Redesigning a minibinder against a bacterial AbiEi antitoxin domain

The target was an AbiEi family antitoxin domain from a type IV toxin-antitoxin system: MPTKRFSELAETAADRFGLVTIDDAREVGYEPKTLAKLAGRGQLERVSRGVYRVPFMPGGAMQAYMAAALWPQGIHGVLTHDTALDLWDVSDVNPAKIHITVPRGHRPQRAIPRAYVVHREDLDPAEVTAIEGIPVVKLGPALRQCAREHLGRDLLEQAVRHGRARGLLSAQEHETLMREFALEGVGGRA

The starting design was a 65-residue minibinder: MDDEEIDKEIEYLRKRYEHFKEYLFEFSGPDDREFIEKIVERGFKKNLQQMLKRFRRRRARRRRF

Co-folded model of the target and the binder:
């Protein structure tokens, strides 16, 4: 195997929390089955179909979120709901599962891992962005999703307040969300 | 997380990236060493900055609410 190609693949992994895909391998000139062969020799570790990681990279939440976004076949999922809220880091949420949204017409061809919740919904592209390359809904949509799932008022208030302070919400959006979540006049709560 | 805990996390992160670098050296030729050092350092700095951002944000949230 050419050493130069592995080093180029390693560069992608370093920028992507240790993860590489079959598409990444193709871009550096590898044959379609090369990642599986490398995994069989212990040079990579398979995370899911078409997704691999290099050893020794920290696991952490960012790697788990990137792996989840890469999990759907043929498309990258978008992180949503309280997973998105955690990724924006505006609230002390502790998500129990990773919420991934895919287009309504997307049909997963395998069982959904226990750690994931998959939503089939056509997201407005204007409401999708990325954090460190991880596809995620913008904060406003994420907050509305969390409110519909009955996230606690304290956690919603944290997110709206800190989201505004960090410029993630416009003044108008902040005012609207405070009203929608009934946070106006909620004094003394920490 | 207090200052001692964040220092331990930084050292753990540094150690992981040193192991990653040594791993890449094992599967690469000598002509790639400078390249490998550069990409590993870039990855380490990126991850460190993310960890420190999250630490600072979470600390600030605790005192405000």

The binder's first helix lay against a nonpolar patch formed by target Phe6 and the loop from Val54 to Pro58. Its second helix ran past the target's acidic Glu11, Asp15, Glu132, Asp86, Asp89 and Asp92. All structures and changes in binding were computed, not measured. Each trial made substitutions in the binder and was compared with the baseline, the best design up to that point.

For Arg42→Ala with Arg61→Ser, the model expected binding to fall sharply. Binder Arg42 had formed salt bridges with target Glu11 and Asp15, and Arg61 with Asp89 and Asp92. The variant could not be placed confidently on the target. Short, neutral side chains probably could not replace those interactions, though neither substitution could be blamed alone.

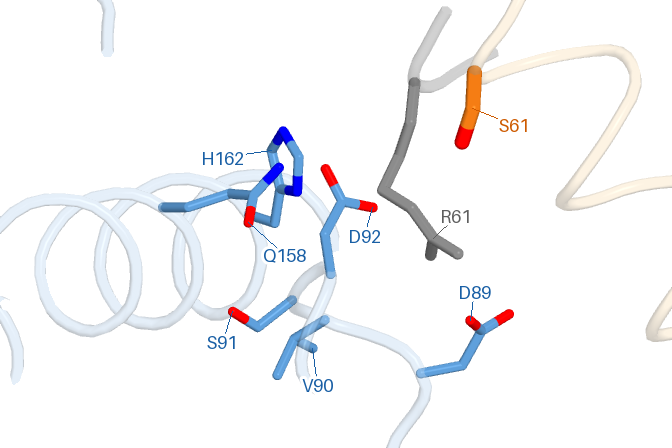
Arg61→Ser near target Asp89, Asp92 and His162, with old side chains gray, new ones orange and target residues blue. Throughout, dashed lines are the polar contacts of just the one model drawn; the text counts only contacts that most of the models share.

For the Ile39→Tyr, Arg42→Leu variant, the predicted strength of binding shrank. Tyrosine kept isoleucine's packing on target Ala10 and Glu11 and added a hydrogen bond to Glu11. Leucine made no lasting contact, so losing arginine's charge pairing was the likelier cause.

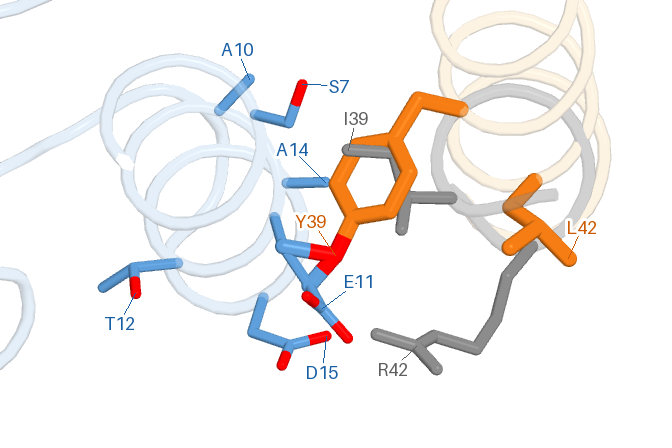
Ile39→Tyr and Arg42→Leu near target Ala10, Glu11 and Asp15.

Asn47→Lys with Arg54→Tyr in the binder was predicted to weaken binding greatly. Asn47 had only grazed target Pro58, whereas Arg54 had bonded to both the carboxylate and backbone of Asp86 and rested on Asp89. No reliable complex emerged.

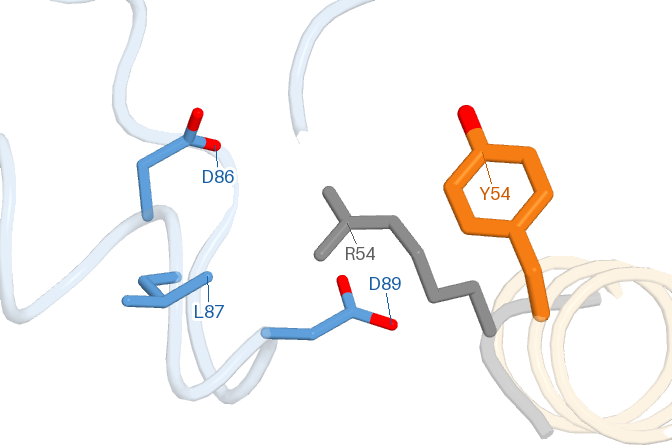
Arg54→Tyr near target Asp86 and Asp89.

The Arg54→Asn variant was thought to leave the binder far less able to bind. Its placement was again uncertain, this time after a single substitution. Neither asparagine nor tyrosine carries a charge, suggesting that target Asp86 needed a long, positive partner.

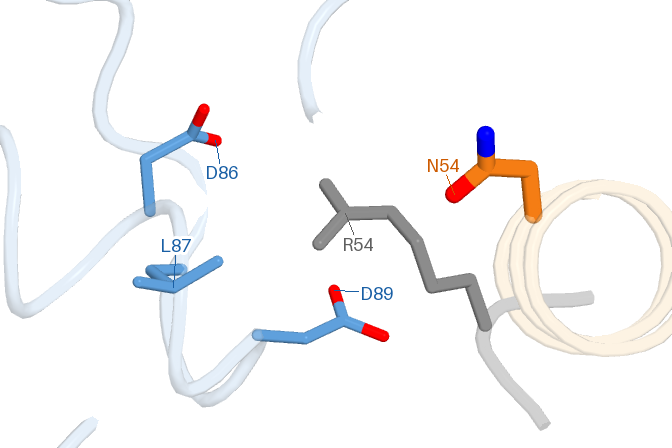
Arg54→Asn near target Asp86 and Asp89.

Arg16→Glu with Ile36→Leu was likely a wash. Glutamate still lay against target Pro58 but gave up arginine's hydrogen bonds to the Phe56 and Met57 backbone, while leucine settled against Ser7. Either those bonds mattered little or the new packing offset them.

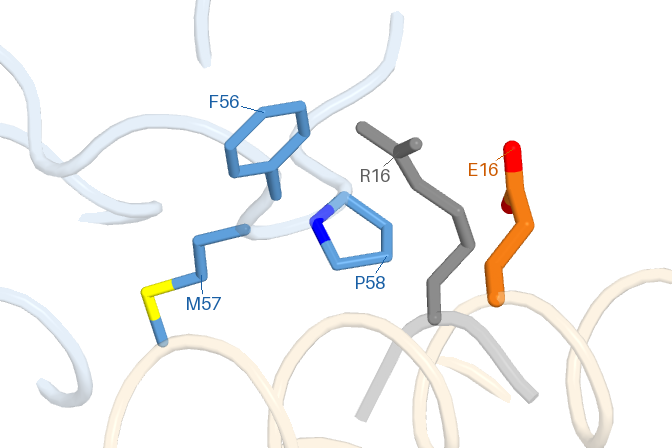
Arg16→Glu near target Phe56, Met57 and Pro58.

For Phe27→Ile with Phe65→Gln, the model expected binding to hold. Isoleucine kept contact with target Phe6 but not Gln43. At the binder's tail, glutamine left target Ala190 and only brushed Asp92. Neither ring appeared essential.

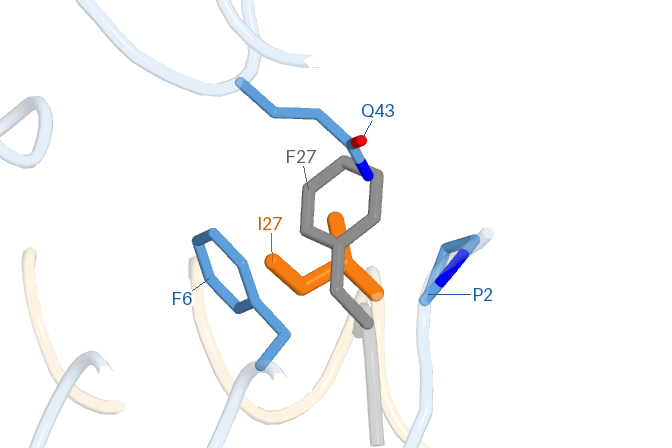
Phe27→Ile near target Phe6 and Gln43.

For the Arg57→His, Arg61→Met variant, the predicted strength of binding persisted. Histidine hydrogen-bonded to target Asp89 and Arg166, trading a salt bridge for relief from the like charge of Arg166. Methionine lost Arg61's salt bridges but still packed on Val90, Ser91 and His162. In this pairing, charge at position 61 seemed dispensable.

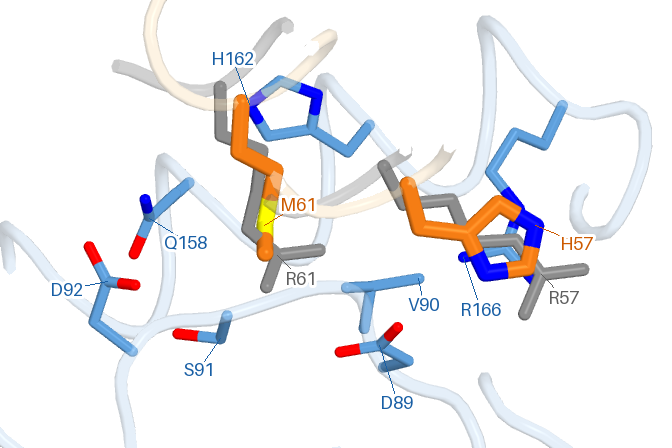
Arg57→His and Arg61→Met near target Asp89, Val90, His162 and Arg166.

Arg61→Lys with Phe65→Asn in the binder was predicted to weaken binding severely. Lysine retained contact with target Asp89 and His162 but lost Asp92, Val90 and Ser91, and asparagine found no stable partner. Since methionine at 61 and glutamine at 65 had been tolerated, the lost packing at 61 was a plausible but unisolated cause.

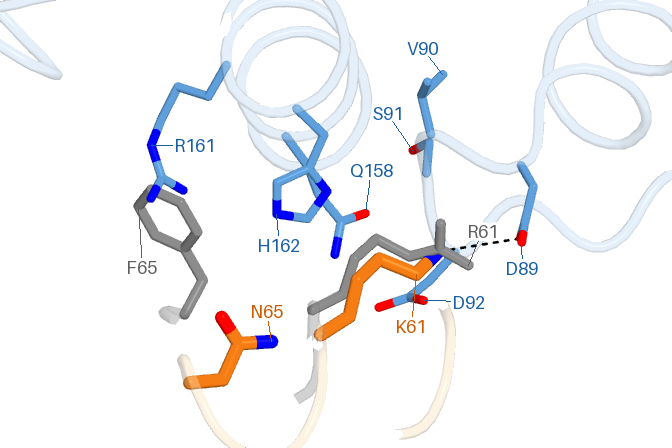
Arg61→Lys and Phe65→Asn near target Asp89, Val90, Ser91 and Asp92.

The Arg16→Glu, Ile39→Phe variant was thought to leave the binder about as able to bind. Phenylalanine extended isoleucine's packing to target Ala14 and Met57. Meanwhile, glutamate only skimmed Phe56 and Pro58, and binder Leu13, Tyr17 and Leu24 shed contacts, so gains and losses may have cancelled.

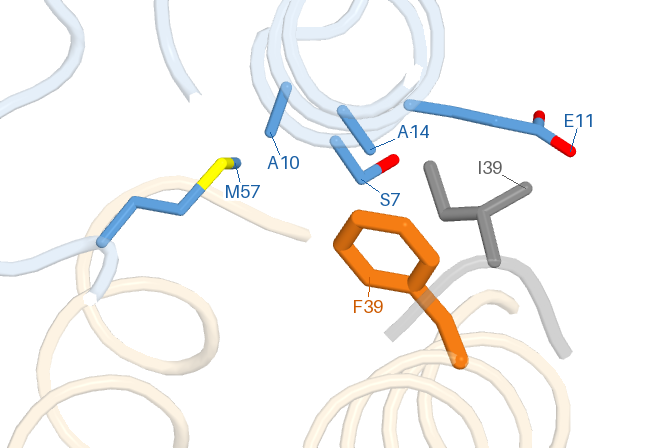
Ile39→Phe near target Ala10, Ala14 and Met57.

Lys53→Arg with Arg58→Lys was likely a wash. Position 53 remained at the fringe of the interface. Lysine at 58 dropped the salt bridges to target Asp86 and Asp89, suggesting that Arg58 contributed less than Arg54 at the same acidic patch.

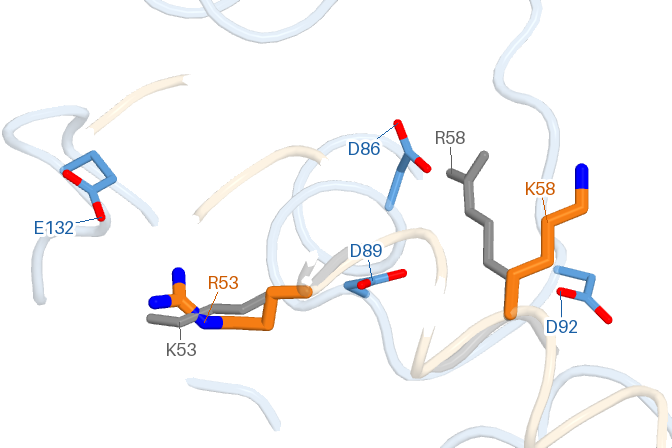
Lys53→Arg and Arg58→Lys near target Asp86, Asp89 and Glu132.

For Ile39→Lys with Asn47→Val, the model expected binding to fall. Lysine gained a salt bridge to target Asp15 but left Ala10, while valine picked up Phe17. Isoleucine, tyrosine and phenylalanine had all covered Ala10, so that nonpolar contact may have been worth more than another charge pair.

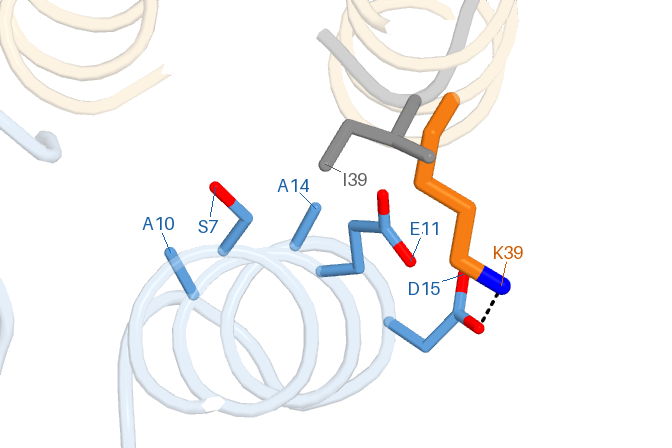
Ile39→Lys near target Ala10, Glu11 and Asp15.

For the Tyr23→Phe, Asp32→Glu variant, the predicted strength of binding grew, and it became the baseline. Phenylalanine lost tyrosine's hydrogen bond to the backbone of target Gln43 but stayed against Phe6, Pro55 and Phe56, nonpolar surroundings that suit a plain ring. The longer glutamate kept aspartate's hydrogen bond to Ser7 and also reached Lys4. Either substitution could have supplied the gain.

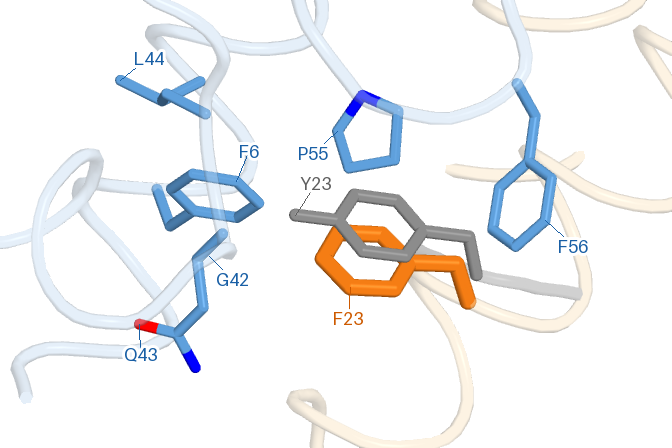
Tyr23→Phe near target Phe6, Gln43, Pro55 and Phe56.

Leu13→Ile in the binder was predicted to strengthen binding, and was carried forward. Isoleucine touched target Pro58 more lightly than leucine had, while binder Lys46 gained a hydrogen bond to the Glu132 backbone. The local contacts did not explain the improvement.

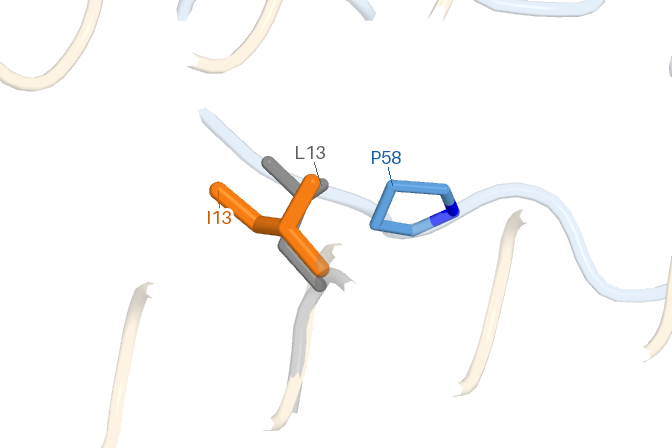
Leu13→Ile near target Pro58.

The Phe20→Thr, Leu24→Ile variant was thought to leave the binder much less able to bind. Phe20 had packed on target Val54 and Met57, and Leu24 on Phe6 and Ala10. Threonine instead touched Phe56 and hydrogen-bonded to its backbone, isoleucine made no consistent contact, and binder Arg16 lost its hold on Phe56 and Pro58. The nonpolar patch was probably left underfilled.

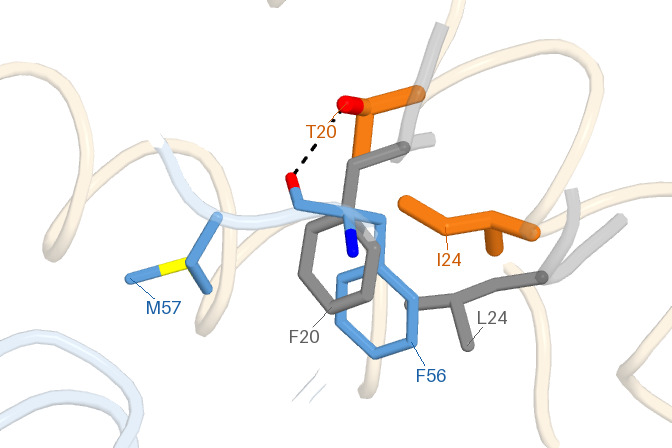
Phe20→Thr and Leu24→Ile near target Phe56 and Met57, with the old binder laid onto the new pose.

Phe27→Leu with Arg57→Lys was likely a setback. Binder position 27 shifted from target Pro2, its partner in this baseline, to Phe6. Lysine, like arginine, lay on Asp89 and close to the positive Arg166. These small differences offered no clear explanation.

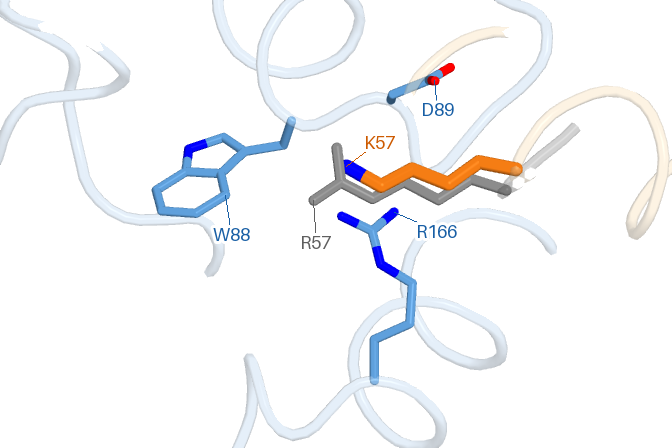
Arg57→Lys near target Asp89 and Arg166.

For His19→Met with Phe20→Tyr, the model expected binding to rise, and both entered the baseline. Methionine took over histidine's contact with target Phe56. Tyrosine kept Val54 and Met57 and added Pro55 and Phe56, while binder Lys46 and Gln50 gained packing on target Asp15 and Phe17, respectively. Fuller coverage of the nonpolar loop probably helped, though the credit could not be divided.

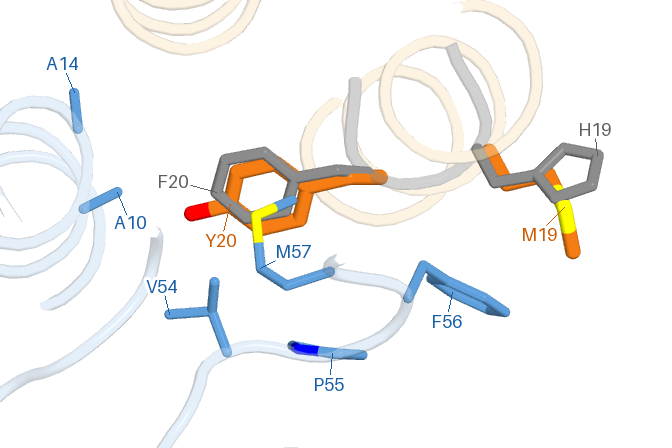
His19→Met and Phe20→Tyr near target Val54, Pro55, Phe56 and Met57.

For the Arg16→Asp, Phe35→Lys variant, the predicted strength of binding shrank steeply. Aspartate lost arginine's packing on target Phe56 and Pro58 and its hydrogen bond to the Phe56 backbone. Lysine merely grazed Ser7 and Glu11, where the ring had packed. Glutamate at 16 had been tolerated on an earlier baseline, casting suspicion on position 35, although the shorter aspartate may also have cost something.

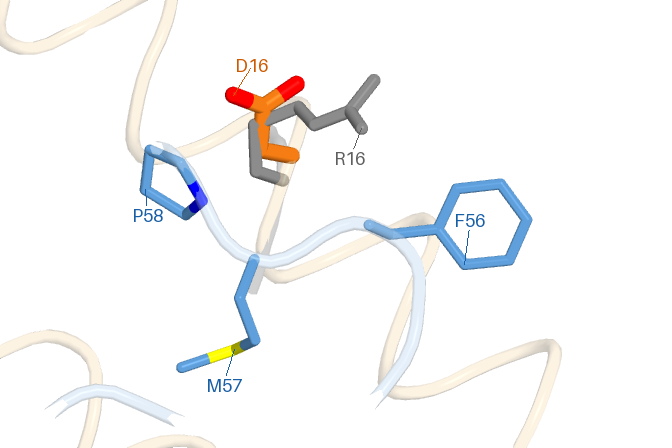
Arg16→Asp near target Phe56, Met57 and Pro58.

The best design carried Leu13→Ile, His19→Met, Phe20→Tyr, Tyr23→Phe and Asp32→Glu. It had a confidently modelled interface and was predicted to bind far better than the start: MDDEEIDKEIEYIRKRYEMYKEFLFEFSGPDEREFIEKIVERGFKKNLQQMLKRFRRRRARRRRF

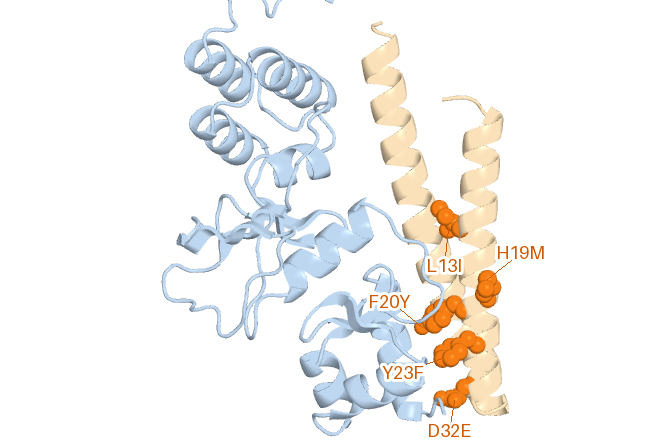
The final complex, with the target pale blue, the binder pale orange and side chains that differ from the start as orange spheres.

For this target, the predictions favored broad nonpolar coverage of Phe6, Ala10 and the Val54 to Pro58 loop. The binder supplied it with aromatic rings at 20 and 23, methionine at 19, isoleucine at 13, leucine at 24 and a hydrophobic side chain at 39. Beside that patch, they favored keeping Phe35 against target Ser7 and Glu11, with Glu32 bonding to Ser7.

Along the acidic surface, the clearest preference was for binder Arg54 facing target Asp86. The predictions also favored Arg42 opposite Glu11 and Asp15, and arginine or methionine at 61 packing on Val90 and Ser91. Binder positions 16, 58 and 65 tolerated some change. They argued against neutral residues at 54 and, less certainly because these came in pairs, against neutral residues at 42, a small polar residue at 20, and lysine at 35, 39 or 61.